# Tuning a nanobody against a Wolbachia thiamine diphosphokinase

The surface this nanobody covers is an exposed strand edge beside a patch of hydrophobic side chains, bordered by loops. It belongs to the target, thiamine diphosphokinase from an unclassified Wolbachia.

Target sequence: MPSIVTGITGGAIDHILQNINIFLSTGSIFYTPSPPMVGYTLQKGITHFFSLPKNTKISLLGIPRAQISTKGLKWELHLSNLAFPGKNSCFNRSLGNKVSVEVHSGICLAMIYLETVDDAARHHVRQVKK

Starting nanobody: QVQLQESGGGLVQAGGSLRLSCAASGNISNIVLMGWYRQAPGKERELVASITRSGYTNYADSVKGRFTISRDNAKNTVYLQMNSLKPEDTAVYYCAAMEVTVNDRYYEFSLEEKYWGQGTQVTVSS

The two are predicted to dock like this:
Amino acid sequence: MPSIVTGITGGAIDHILQNINIFLSTGSIFYTPSPPMVGYTLQKGITHFFSLPKNTKISLLGIPRAQISTKGLKWELHLSNLAFPGKNSCFNRSLGNKVSVEVHSGICLAMIYLETVDDAARHHVRQVKK
Amino acid sequence: QVQLQESGGGLVQAGGSLRLSCAASGNISNIVLMGWYRQAPGKERELVASITRSGYTNYADSVKGRFTISRDNAKNTVYLQMNSLKPEDTAVYYCAAMEVTVNDRYYEFSLEEKYWGQGTQVTVSS
Repeated sequence: MPSIVTGITGGAIDHILQNINIFLSTGSIFYTPSPPMVGYTLQKGITHFFSLPKNTKISLLGIPRAQISTKGLKWELHLSNLAFPGKNSCFNRSLGNKVSVEVHSGICLAMIYLETVDDAARHHVRQVKK
Repeated sequence: QVQLQESGGGLVQAGGSLRLSCAASGNISNIVLMGWYRQAPGKERELVASITRSGYTNYADSVKGRFTISRDNAKNTVYLQMNSLKPEDTAVYYCAAMEVTVNDRYYEFSLEEKYWGQGTQVTVSS
């Protein structure tokens, strides 16, 4: 399991952007304290799965570009083109079942916000193998 | 593996105060958030307060202004200061810790309140 790397935010905006660029290149998981979230890089040609508490805020960014499809989000994407600059899926929400994000092309950054959740809606989800 | 040890519950009169403690031990490197939940008899478990490793806090509306969550990182301990207690605050209070895990073989990311204390009773009498 990859280690959580901290301290990628703060300081000048150009340093923040370069730190994100490094994490996207290495596939690392990173943590930011303000706002509190975890970043996870999604790879081309891979379907990634997420087990998240219901109503977890998640943003999906194509950096520089990605085409993705999702299941288990409030606002689903189907063969959607994400880009920076351009359009992305910010502040989406998980629905409590397993989330899937299929990356058809490019590189997608998932940003998963750490926030309080109601555990009464928690579900056991089936793992899907690659 | 993470173990959570709660303490500080008890019986108190309305308007009084209690302080709950939750000490975390074991491999805490992937714990990103700790918090307190409560469950009254016949009710669903509900979030009370949470705190991230960096100190970002969140509170249920019903306890804002009365409860304060805090963290001592040196002791890996989270505290819930409960002031102005009401009979409605009567419940078993549980500490929980949220873990991030990634399964590299199956490309699975999990964010889960995986670790729970055994609970501590808080009873507020009028």

Numbering runs sequentially along each chain and follows no antibody scheme. All structures and binding effects here are computed, and none is measured.

The binder's third binding loop, CDR3, pairs its backbone with the target's strand at Phe49 and Ser51. CDR1 rests against target Leu114, and CDR2 against target Tyr31, Pro33 and Pro36. Each step changes the reference, meaning the best design so far, and is compared with it.

## 1. T52R + Y107L

Is T52R + Y107L worth making? Probably not; binding is predicted to fall sharply. In the reference, binder Thr52 in CDR2 rests on target Pro36, and Tyr107 in CDR3 lies against target Ile46 and His48. The variant cannot be placed reliably. Arginine may crowd a site that holds a small threonine, but neither change is tested alone.

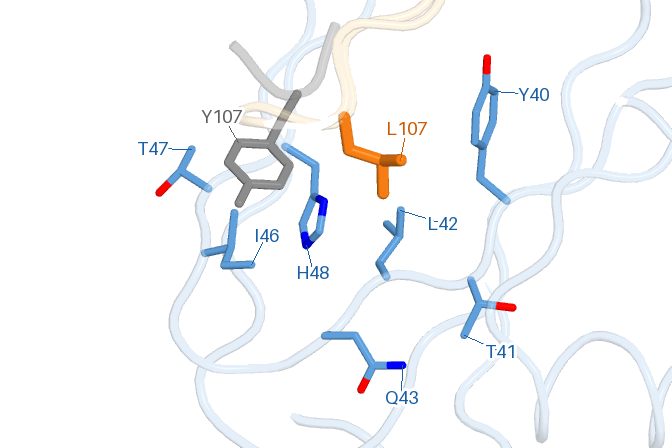
Y107L is shown with the old side chain in gray, the new one in orange, and target residues including Ile46 and His48 in blue. The close-ups each come from a single predicted structure, whose polar contacts are dashed; only those that persist from model to model count as bonds in the text.

## 2. V32L + Y107D

Is V32L + Y107D a tighter or a looser binder than the reference? Looser, by prediction. In CDR1, Leu32 keeps target Leu114 and adds target Ile4 and Tyr31. Binder Asp107 retains the backbone hydrogen bond to target Phe49 but gives up the packing on Ile46 and His48. A negative charge beside that partly hydrophobic surface may outweigh the added contacts.

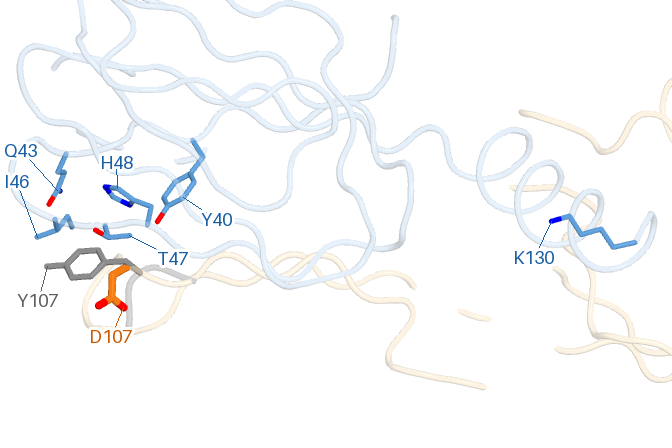
Y107D is shown near target Ile46, Thr47 and His48.

## 3. Y107F + L111V

What does Y107F + L111V do to affinity? It greatly reduces predicted affinity, leaving no dependable binding position. Binder residue 107 loses only a hydroxyl, while Leu111 in CDR3, which sits against target Leu52, Pro53 and Leu114, becomes shorter. Valine may fill that space poorly, though either change could be responsible.

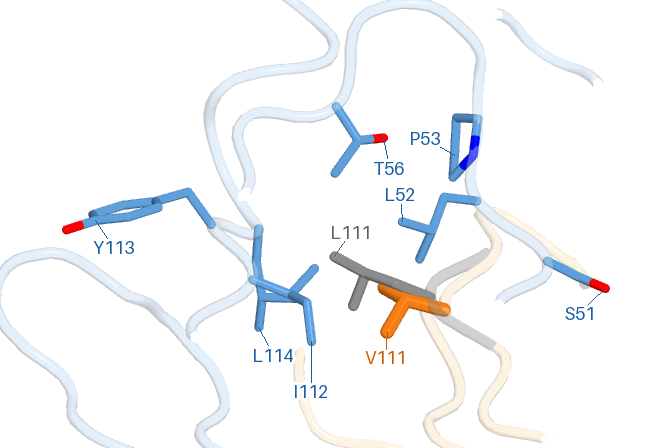
L111V is shown among target Leu52, Pro53 and Leu114.

## 4. R105H + L111F

Would R105H + L111F bind more weakly or more strongly? Much more weakly, the prediction says, and its placement is uncertain. Binder Arg105 in CDR3 has no lasting contact to lose, so suspicion falls on Phe111, whose rigid ring may not fit where leucine does.

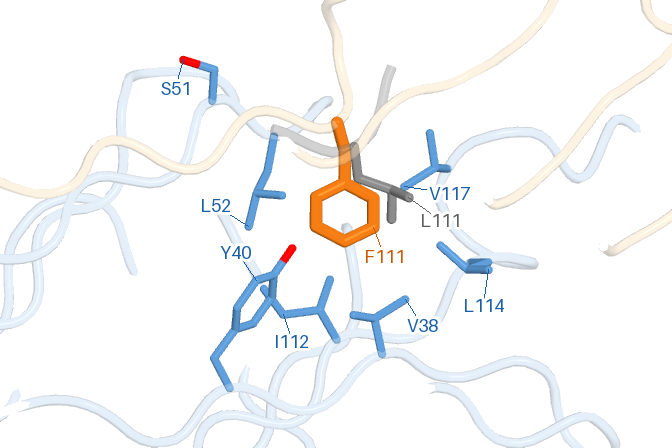
L111F is shown with target Leu52, Ile112 and Leu114.

## 5. V32R + E108Q

Does V32R + E108Q pay off? Probably not; a large loss of binding is predicted, with no trustworthy structure. Binder Val32 normally meets target Leu114, and Glu108 in CDR3 forms a salt bridge with target Lys98. The pair puts a charge on a hydrophobic contact and removes one from a salt bridge, and either could be costly.

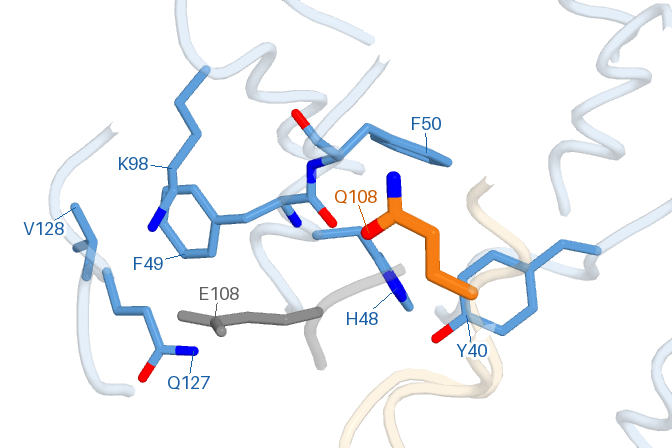
E108Q, laid onto the reference's pose, is shown near target Phe49 and Lys98.

## 6. Y106T + F109L

Does Y106T + F109L make the binder tighter or looser? Neither; predicted affinity roughly matches the reference. In CDR3, Phe109 nestles among target Val38, Tyr40, Phe50, Leu52 and Ile112. Leucine loses Val38 and Leu52 but keeps the rest and the backbone pairing, which apparently suffices. Binder residue 106 only grazes the target in either form. The starting design remains the reference.

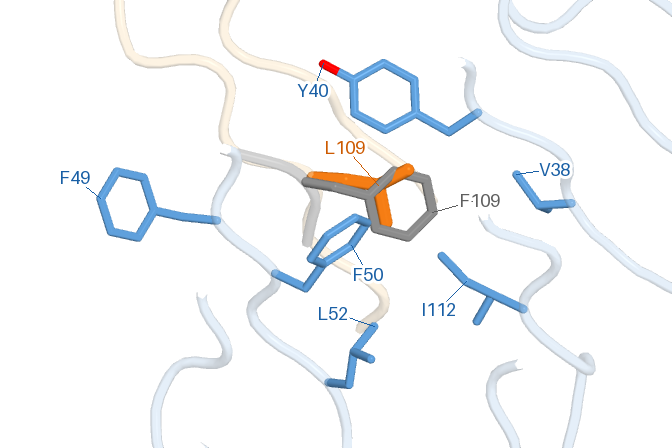
F109L is shown among target Val38, Tyr40, Phe50, Leu52 and Ile112.

## 7. L33M + R53I

How does L33M + R53I affect affinity? It raises predicted affinity, and both changes are carried forward. Met33 in CDR1 still meets target Leu114, and Ile53 in CDR2 still meets target Tyr31. That tyrosine now also gains a hydrogen bond with binder Thr52 and packing from binder Ser54. CDR2 may settle more closely around the ring, although neither change can be credited alone.

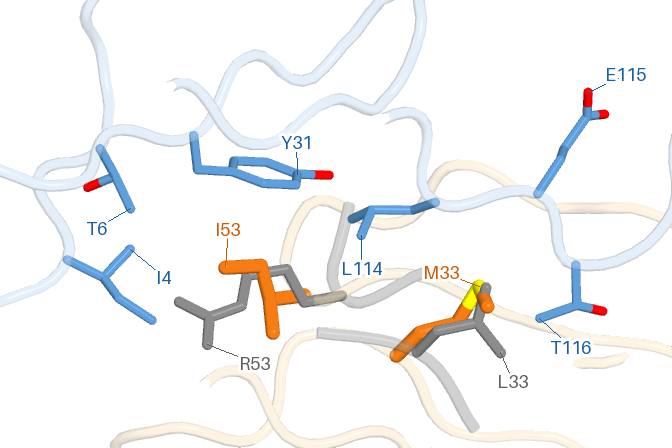
L33M + R53I is shown with target residues including Tyr31 and Leu114.

## 8. F109L + E113Y

Would F109L + E113Y weaken or strengthen binding? Probably neither; the two designs are predicted to be about equal, so the reference stays. Binder Leu109 again holds target Tyr40, Phe50 and Ile112. In CDR3, Glu113 no longer has its starting salt bridge to target Arg122 in this reference, and tyrosine finds no stable partner there either.

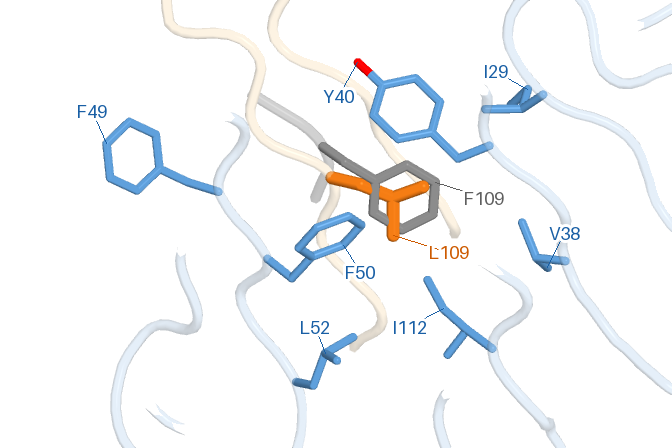
F109L is shown beside target Tyr40, Phe50 and Ile112.

## 9. E108D + F109N

Is E108D + F109N worthwhile? Probably not; predicted binding drops steeply, and the complex has no reliable arrangement. Aspartate shortens the binder's reach toward target Lys98, while asparagine brings a polar amide to the hydrophobic pocket around target Phe50. Both are plausible costs.

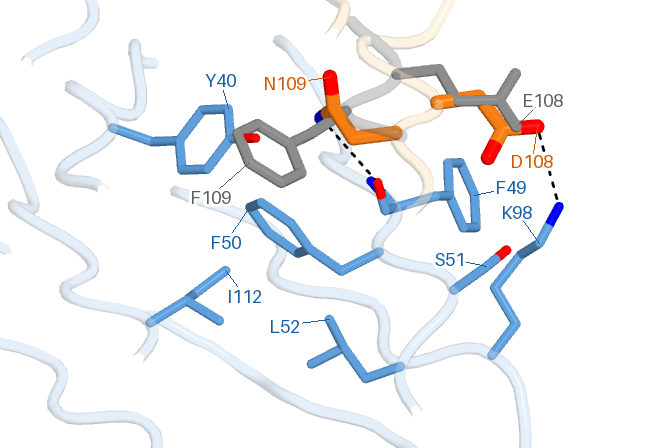
E108D + F109N is shown with target Phe49, Phe50, Lys98 and Ile112.

## 10. E108D + F109R

Is E108D + F109R tighter or looser than the reference? Far looser, as computed, again without a credible placement. Burying binder Arg109 in the hydrophobic pocket would probably be expensive. However, this step and the previous one share E108D, so the shorter acid could contribute to both losses.

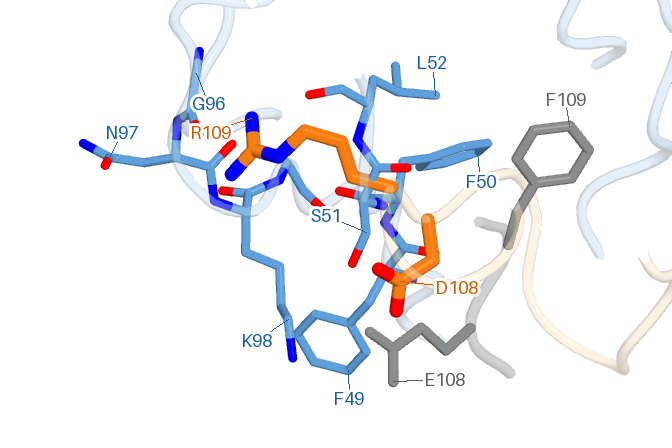
E108D + F109R, laid onto the reference's pose, is shown near target Phe50, Leu52 and Lys98.

## 11. S110V + E113Y

What happens to affinity with S110V + E113Y? It is predicted to rise, and both changes join the reference. In CDR3, Ser110 only brushes target Ser51, whereas valine packs against it. Valine also favors an extended backbone, which may suit this paired strand. Binder Tyr113 still lacks a stable contact, making Val110 the likelier contributor, though it is not tested alone.

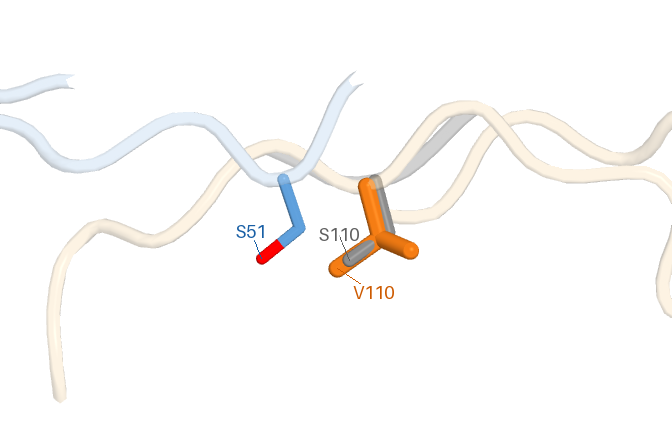
S110V is shown next to target Ser51.

## 12. T52V + Y56G

Would T52V + Y56G bind more weakly or more strongly? More weakly, by prediction. Binder Val52 keeps target Pro36 and reaches Leu114, but lacks the hydroxyl that bonds to target Tyr31. Also in CDR2, Gly56 gives up tyrosine's packing on target Pro36 and Glu115 and its hydrogen bond to Glu115. These losses together probably explain the decline.

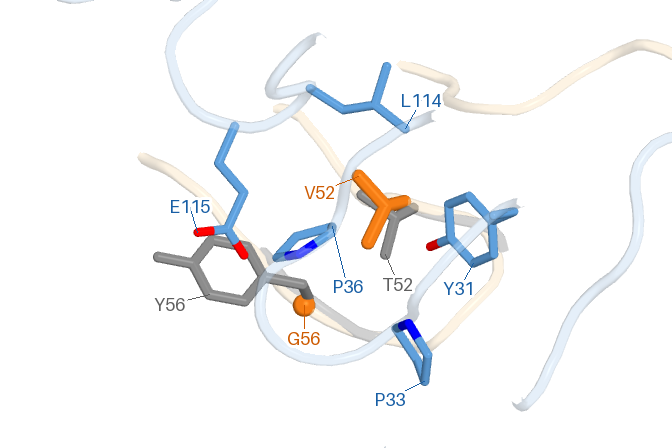
T52V + Y56G is shown with target Tyr31, Pro36, Leu114 and Glu115.

## 13. S29E + D104Y

Is there anything to gain from S29E + D104Y? Not for binding; little change is expected, and the pair is set aside. In CDR1, Glu29 loses serine's faint touch on target Ile4. In CDR3, Tyr104 picks up target Met1 while binder Val102 loses target Pro2. These look like minor trades at the rim.

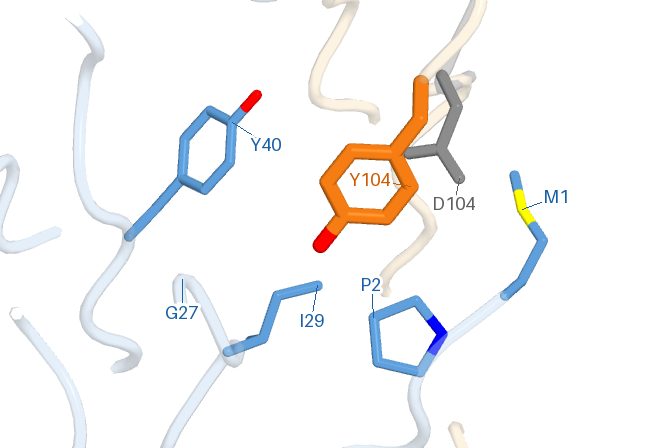
D104Y is shown near target Met1 and Pro2.

## 14. I53M + Y107M

Does I53M + Y107M tighten or loosen binding? It loosens predicted binding by a wide margin. Yet binder Met53 still meets target Tyr31, and binder Met107 keeps target Ile46, His48 and the backbone bond to Phe49. Binder Val100 loses target Val38, but the contacts do not explain so large a fall.

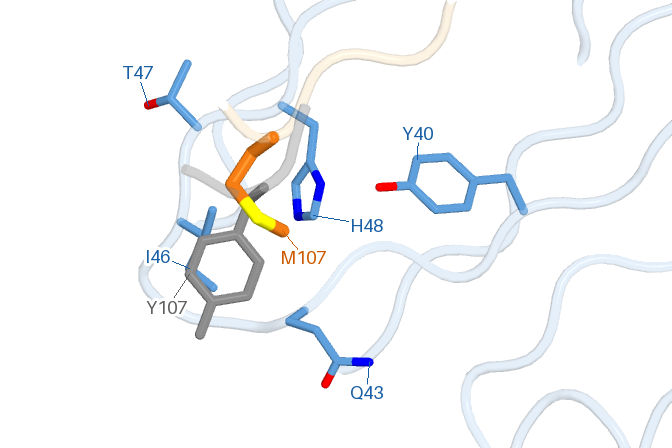
Y107M is shown beside target Ile46 and His48.

## 15. M98L + Y106T

What does M98L + Y106T do to affinity? It raises computed affinity, and both changes are kept. In CDR3, Met98 only skims target Pro53 and Leu114, whereas leucine settles against target Val117. Binder Thr106 stays at the margin near target Phe49. The new hydrophobic contact may drive the gain, even as binder Val100 and Leu111 lose target Val38 and Pro53, respectively, but the two changes are not separated.

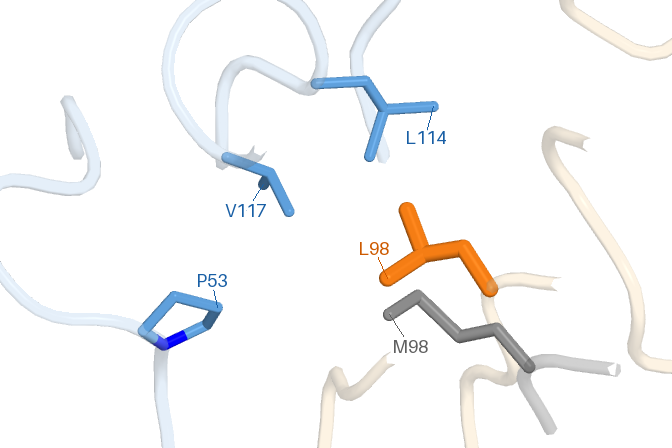
M98L is shown with target Pro53, Leu114 and Val117.

## 16. G55S + Y107N

Would G55S + Y107N be weaker or stronger than the reference? Probably neither; predicted binding is roughly equal, and the reference stands. Position 55 in CDR2 has no lasting contact either way. Binder Asn107 loses target His48 but keeps Ile46 and the backbone bond to Phe49. A ring at 107 therefore seems dispensable here, which cautions against blaming earlier losses on its removal.

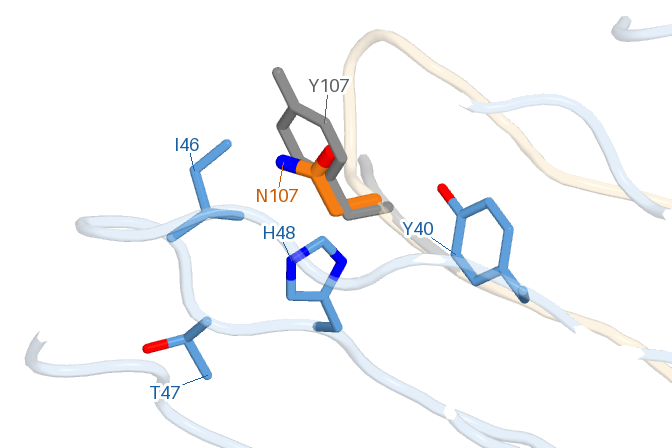
Y107N is shown near target Tyr40, Ile46 and His48.

## What this target wants from a binder

The best design comes from step 15 and carries L33M + R53I + M98L + Y106T + S110V + E113Y. It is predicted to bind far better than the start, with a confidently modelled interface.

Final nanobody: QVQLQESGGGLVQAGGSLRLSCAASGNISNIVMMGWYRQAPGKERELVASITISGYTNYADSVKGRFTISRDNAKNTVYLQMNSLKPEDTAVYYCAALEVTVNDRTYEFVLEYKYWGQGTQVTVSS

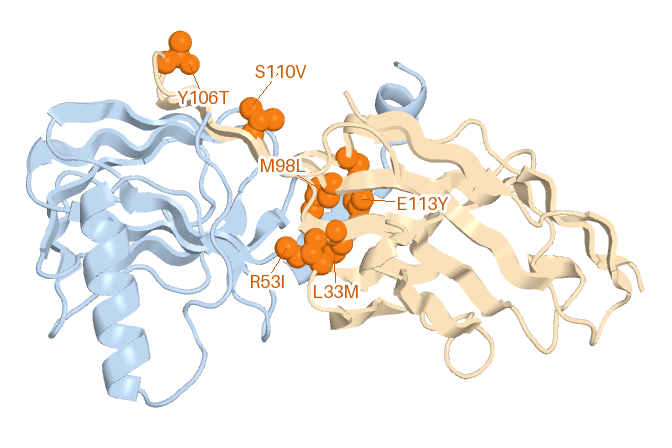
The final complex is shown with the target in pale blue, the binder in pale orange, and side chains that differ from the start as orange spheres.

The predictions favor a CDR3 whose backbone pairs with target Phe49 and Ser51 through binder positions 107, 109 and 111. Along it, they favor glutamate at 108 facing target Lys98, phenylalanine or leucine at 109 in the hydrophobic pocket, valine at 110 and leucine at 111. In the final model, binder Leu98 and Tyr113 both cover target Val117, while binder Tyr113, Tyr37 and Ser50 form hydrogen bonds with target Asp118.

In the other loops, the favored design keeps hydrophobic Val32 and Met33 on target Leu114. It surrounds target Tyr31 with binder Ile53 and the hydroxyl-bearing Thr52 and Ser54, and sets binder Tyr56 against target Pro36 and Glu115.

The predictions discourage charged or polar side chains at binder position 109, arginine at 32, resizing Leu111, altering Glu108 and stripping CDR2 of its hydrogen bonds. Position 107 follows no simple rule, so tyrosine is the cautious choice. Because every change arrives with a partner, each of these single-position preferences remains an inference.